# Shaping a minibinder for a Bradyrhizobium cupin

The target is a cupin domain-containing protein from Bradyrhizobium.

Target sequence: MIDQEIVDSQIKADRFPFPSEGEITLAVRNANYTLGPVMLHLTMKPGAIIPSHLHKNVAEVLYIIDGDFINEGKQYRAGTTLHIKAGMPHGPHSTQDGCKLLVLWTERTSHEAADLDDFIVATKTVA

Starting binder: MARNYTWDELEQLIREAFQKSHQKLYRELKAAGSSPEEIRAVLQELRDSKRDFIRNFREVRRENQ

Predicted starting complex, target first:
Amino acid sequence: MIDQEIVDSQIKADRFPFPSEGEITLAVRNANYTLGPVMLHLTMKPGAIIPSHLHKNVAEVLYIIDGDFINEGKQYRAGTTLHIKAGMPHGPHSTQDGCKLLVLWTERTSHEAADLDDFIVATKTVA
Amino acid sequence: MARNYTWDELEQLIREAFQKSHQKLYRELKAAGSSPEEIRAVLQELRDSKRDFIRNFREVRRENQ
């Protein structure tokens, strides 16, 4: 859930709905997300992991608000923005100290409602 | 790719994303044969969504300065 240093009275934090490890929340911040861009708040507690994955139908912008965000083994700090094209695998995501991100879905391929299946795990090679 | 963004640059990115969405949605509705009235209504819904989005973004910005 969102840390108390922020105003979370208008943020409804939900448990991260996709395959993952640790404590992760994802909350939609815009009231009408069926058309156009979507704004999400992502929080990850220390040690949380989101596996490598892709989104078919959205371009994604990850803005690190606070903490450390590790993507594909590289650490990023507050103020950094990562841009990911639709269909591009990215991750795994993790954090040592915990992090808070603003996630923007900016270029949807369809005007239909968001598809919950639009998180495709891209697993490492099975040994 | 990674780069540093100010809050102003991030807001501009959001506005450009809505502009692209507006253009794409217009083209899709026209191609589908939607009436001018239906197109206007859907694009007004997008305009209302943008207003709400920017308001909420600015609240997040204030909370995290």

All structures and binding outcomes here are computed predictions, not measurements.

## Helix 1 and the N-terminal strand

Q: Is the binder's S21E variant worth pursuing for binding?

A: Yes, it is predicted to bind better and becomes the running best. On helix 1, serine only grazes target G36 and P37, while the longer glutamate rests against G36. Reach may explain the gain, along with new contacts elsewhere, including a salt bridge from binder E63 to target R29.

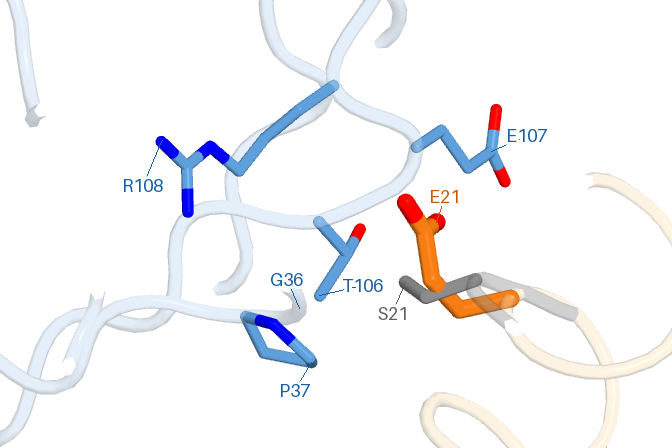
S21E near target G36 and P37, with the old side chain gray, the new one orange and target residues blue. In every panel, a dashed line is a polar contact in that particular model; the description keeps to bonds found in a majority of the models.

Q: Does Y5Q with D52S weaken or strengthen association with the target?

A: Neither, by prediction, so the running best stands. In the binder's loop, glutamine gives up tyrosine's contacts with target Y63 and H83 but hydrogen-bonds to T81, perhaps compensating. On helix 2, serine loses aspartate's hydrogen bonds to the target backbone at A31 and N32.

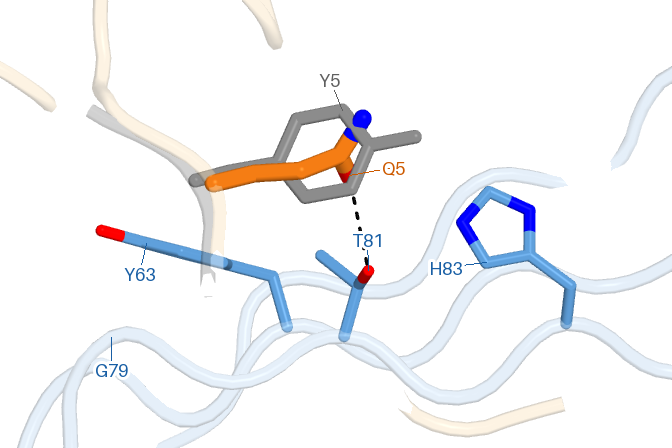
Y5Q beside target Y63, G79, T81 and H83.

Q: Do N4D and L13I make the complex less stable?

A: Yes, modelled stability falls, and both are dropped. Strand position 4 keeps its hydrogen bond to target T80, but isoleucine on helix 1 loses leucine's snug fit against target V61. Either the added charge or the altered shape could be responsible.

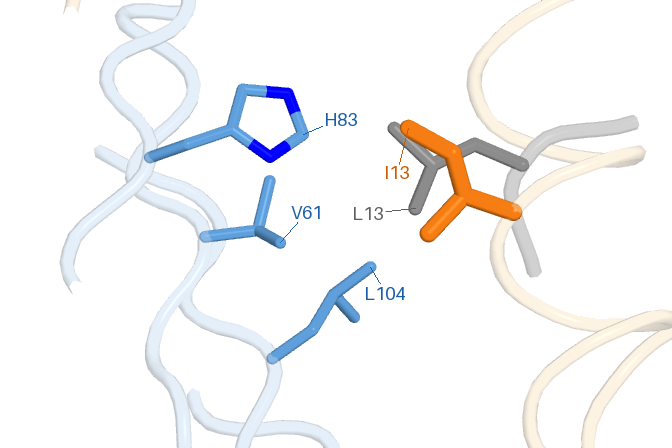
L13I near target V61, H83 and L104.

## The helices and the target's loops

Q: Is S49N worth pursuing?

A: Not for binding, which is predicted to be unchanged, so serine stays. On helix 2, asparagine reaches target N32 and hydrogen-bonds to the L35 backbone, both of which serine only brushes. Binder D52 loses its bond to target N32, possibly cancelling the benefit.

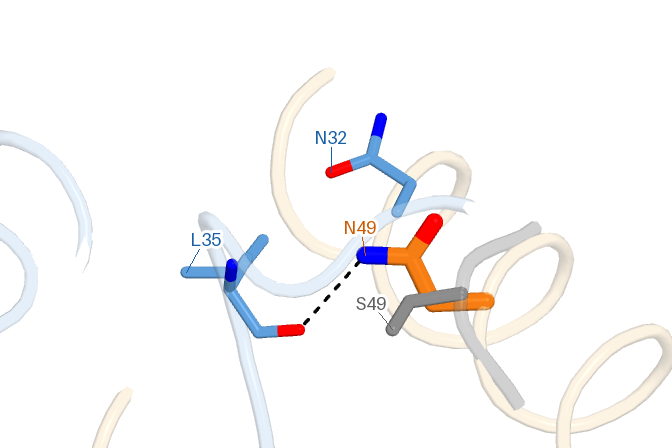
S49N beside target N32 and L35.

Q: Does A2V with V60W weaken or strengthen association?

A: It weakens the predicted association and is set aside. Valine, like alanine, lies against target Y76. Late in helix 2, tryptophan turns slight contact into packing against target R29, H41, I65 and L102. These richer contacts do not explain the loss.

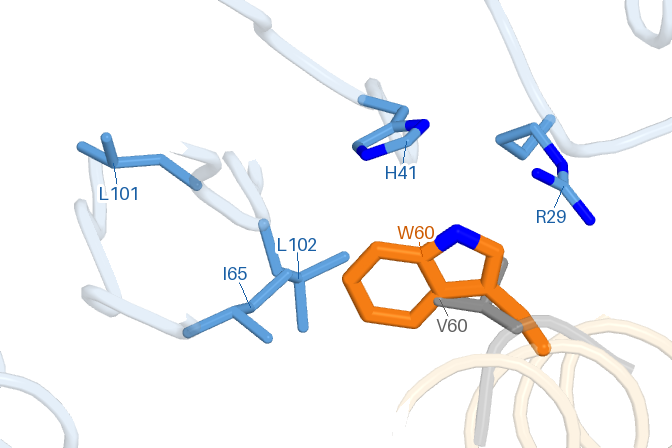
V60W among target R29, H41, I65 and L102.

Q: Do L10F and E21R make the association less stable?

A: Yes, computed stability drops, and neither is kept. On helix 1, phenylalanine adds target V61 and L102 to leucine's Y63 contact. Arginine moves from target G36 to L35, and binder K24 loses its bond to the target R108 backbone. Charge reversal is one plausible culprit.

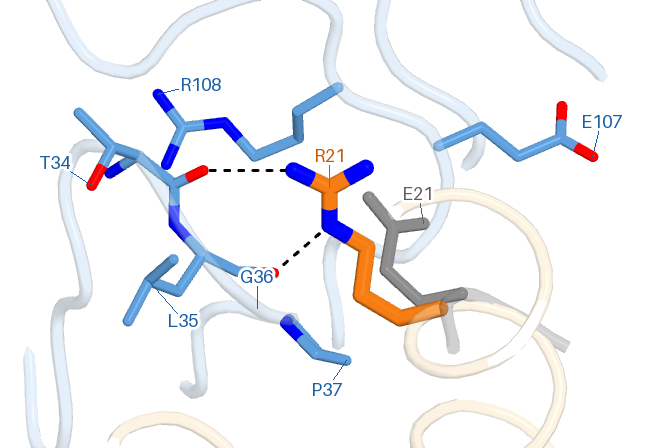
E21R near target L35, G36 and R108.

Q: Is K20R with S49N worth pursuing?

A: Yes, predicted binding improves, making this the running best. Arginine on helix 1 forms a salt bridge with target E107, where lysine has no lasting partner. Asparagine hydrogen-bonds to target T34 and the L35 backbone. Since S49N alone is neutral, the gain probably comes from arginine or from the combination.

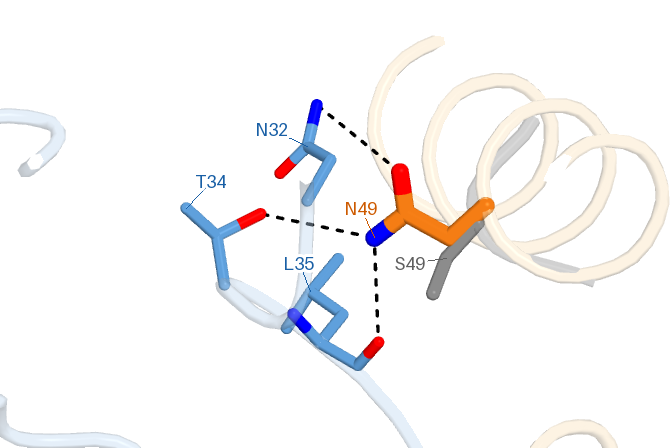
S49N with target N32, T34 and L35.

## The middle of helix 2 and the strand pairing

Q: Does F53L weaken or strengthen association?

A: Neither, in the model, and phenylalanine stays. Leucine holds on to target N30 and M39 but lets go of P37, V38 and L104, suggesting that the ring's wider footprint is dispensable.

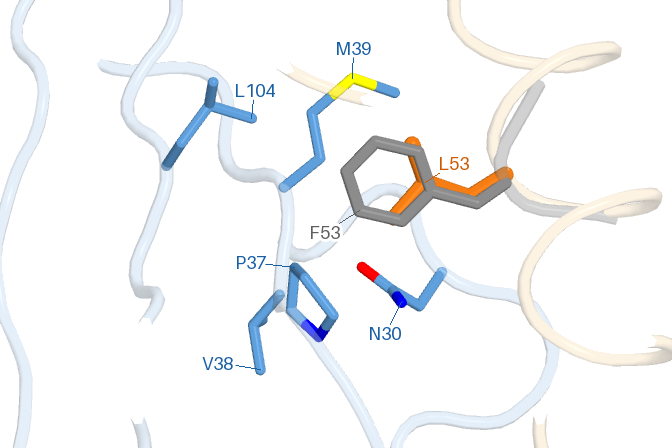
F53L against target N30, P37, V38, M39 and L104.

Q: Does A2P make the complex less stable?

A: No, predicted stability is about the same, and alanine remains. Proline touches target L82 as well as Y76, but binder M1 loses its backbone hydrogen bond to target H83. Extra packing may offset poorer strand pairing.

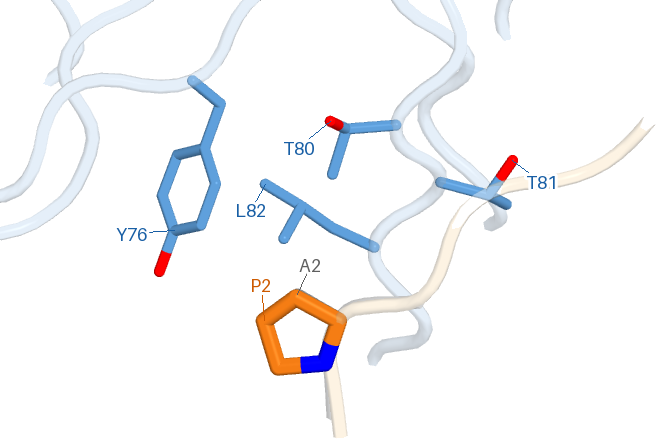
A2P near target Y76 and L82.

Q: Is R3S with F53I worth pursuing?

A: No, it is expected to bind worse and is discarded. Serine preserves the strand's backbone bond to target T81. Isoleucine retains target N30 and M39, just as the harmless leucine does, so these contacts leave the decline unexplained. Isoleucine's branching, less comfortable in a helix, or arginine's lost charge may matter.

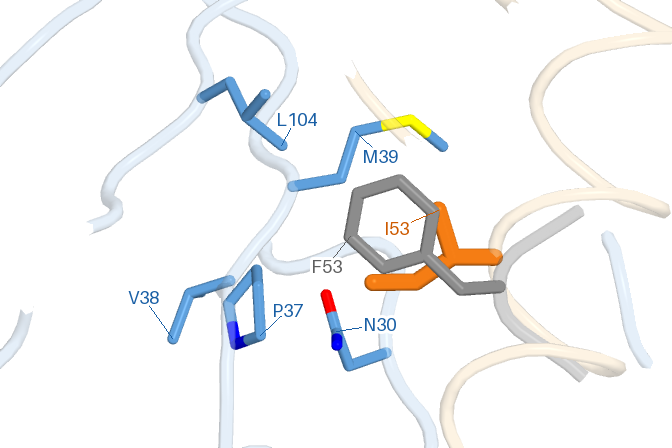
F53I beside target N30, P37 and M39.

## Around target T34 and L35

Q: Does V42L with E45D weaken or strengthen association?

A: It weakens it in the prediction, so neither advances. On helix 2, position 42 only skims target L35 either way. Aspartate, a carbon shorter than glutamate, loses the hydrogen bond to target T34 and the packing against L35, suggesting that position 45 needs reach.

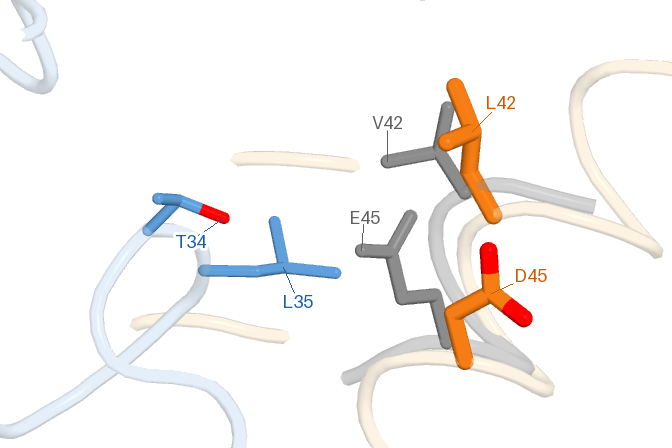
E45D and V42L near target T34 and L35.

Q: Do L13N and N49V make the association less stable?

A: Yes, it is predicted to be far less stable, and both are rejected. Asparagine at 13 loses close contact with target V61. Valine still meets target N32 and L35, but its side chain cannot hydrogen-bond, and both it and binder E45 lose their bonds to target T34. Either substitution could carry the cost.

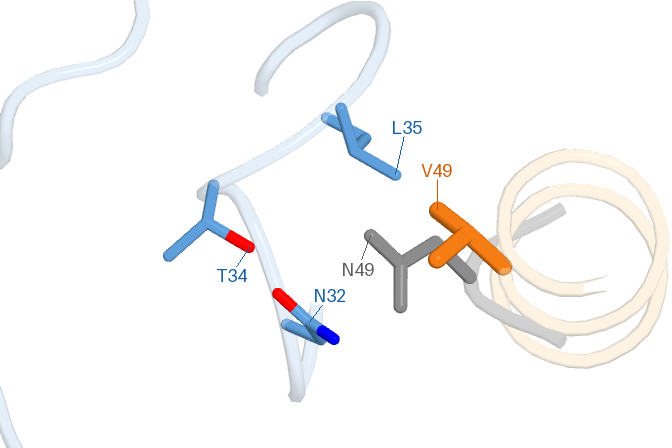
N49V beside target N32, T34 and L35.

Q: Is E45L with L46Y worth pursuing?

A: No, computed binding is far worse, and the running best holds. Leucine keeps contact with target L35 but forfeits the T34 hydrogen bond. Tyrosine at 46 spreads from target L35 onto G36. The missing polar group, the added bulk or both may suit this loop poorly.

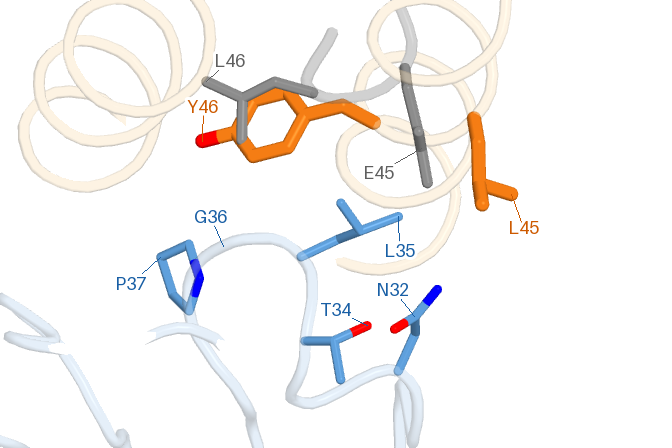
E45L and L46Y along target T34, L35 and G36.

## The target's sheet and its rim

Q: Does L13E with N56D weaken or strengthen association?

A: It strengthens the predicted association, and both join the running best. Glutamate trades packing against target V61 for contact and a hydrogen bond with H83. On helix 2, aspartate shifts from target R29 to N30 and bonds to the A31 backbone. Carboxylates are good hydrogen-bond acceptors, which may suit both sites, though this step cannot divide the credit.

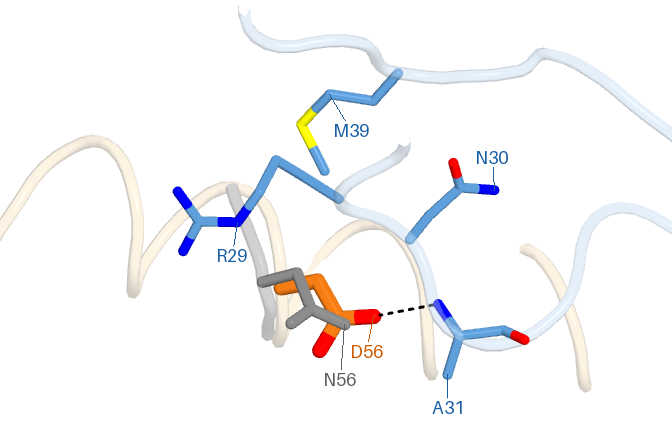
N56D near target R29, N30 and A31.

Q: Do L10M and F53K make the complex less stable?

A: No, modelled stability is about the same, and neither is adopted. Methionine keeps target Y63 and adds L102. Lysine still lies along target N30, V38 and M39 and bonds to the R29 and N30 backbone, so its long hydrocarbon stem may partly replace the ring.

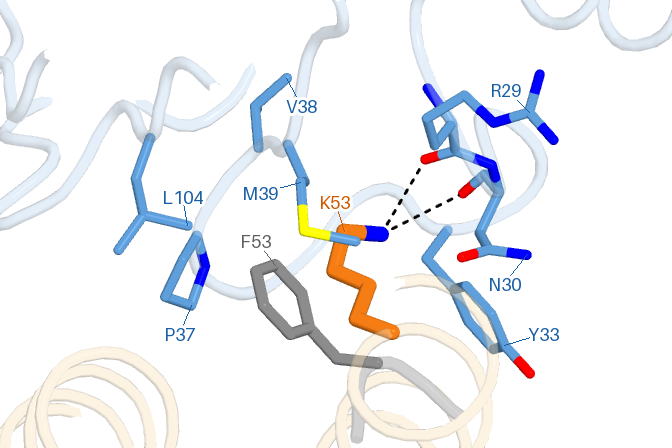
F53K among target R29, N30, V38 and M39.

Q: Is E13K with D52N worth pursuing?

A: No, predicted binding is far worse, so both acids stay. Lysine loses glutamate's hold on target H83, and asparagine loses aspartate's bond to target N32. An earlier step tolerates serine at 52, which makes the charge reversal at 13 the likelier cause, though it is not tested alone.

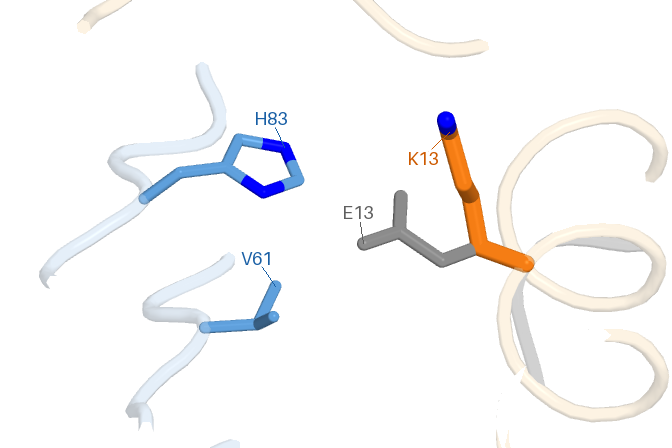
E13K near target V61 and H83.

Q: Does W7Y with L10M weaken or strengthen association?

A: It greatly weakens the computed association and is dropped. Early in helix 1, tryptophan spans target Y63 and I65, while the smaller tyrosine covers only Y63. Methionine adds target L104. Because L10M also appears in a neutral pair, suspicion falls on losing the larger ring.

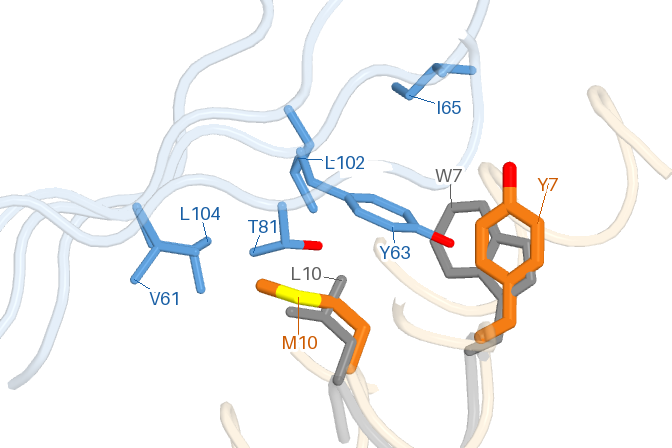
W7Y and L10M over target Y63, I65 and L104.

## Along helix 2

Q: Does E38K make the association less stable?

A: No, predicted stability is about the same, and glutamate stays. Neither side chain keeps up any contact with the target, which probably explains why reversing this charge matters so little.

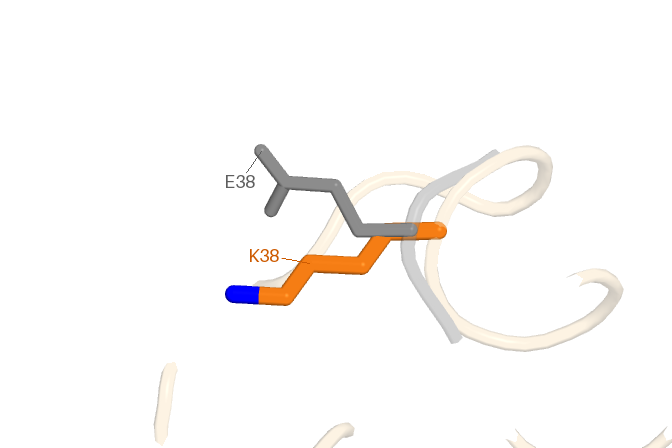
E38K, with no target residue near enough to draw.

Q: Is F57W worth pursuing?

A: No, it is predicted to bind worse, so phenylalanine remains. Both rings sit against target M39 and L102, but binder W7, V60 and N64 lose contacts with target I65, R29 and K100, respectively. The bulkier ring may nudge these residues out of place.

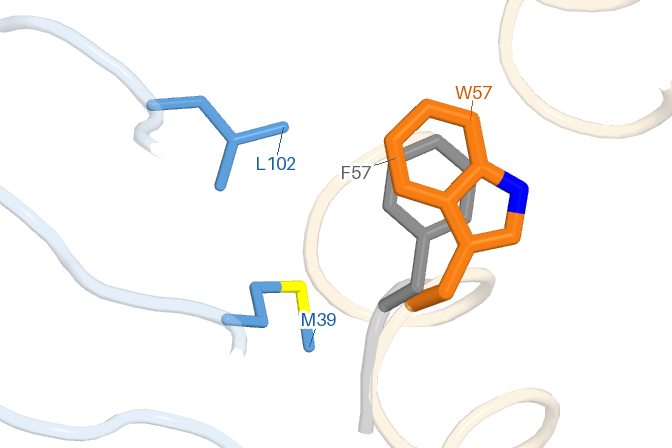
F57W against target M39 and L102.

## The whole interface

The overall best design carries L13E, K20R, S21E, S49N and N56D. It is predicted to bind far better than the start, with a confidently modelled interface.

Final binder: MARNYTWDELEQEIREAFQREHQKLYRELKAAGSSPEEIRAVLQELRDNKRDFIRDFREVRRENQ

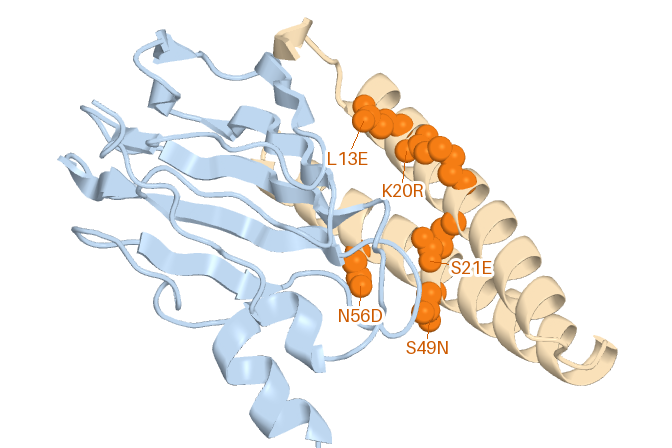
The final complex, with the target pale blue, the binder pale orange and side chains that differ from the start as orange spheres.

The predictions favor a binder whose N-terminus pairs, backbone to backbone, with target G79, T81 and H83, while hydrophobic side chains cover the sheet. Binder W7 and L10 meet target Y63, binder I14 meets target L104, and binder F57 meets target M39 and L102. Position 53 is more forgiving, accepting leucine or, alongside L10M, lysine.

Around that core, they favor polar side chains that reach a partner: glutamate at 13 for target H83, arginine at 20 for target E107, and glutamate at 21 for target G36 and H111. Binder E45, N49, D52 and D56 supply hydrogen bonds along the target loop from A31 to L35.

They disfavor tryptophan at 57. With less certainty, since these substitutions come in pairs, they also argue against a smaller ring at 7, extra bulk at 46 or 60, positive charge at 13 or 21, a shorter acid at 45, and nonpolar side chains at 45 or 49.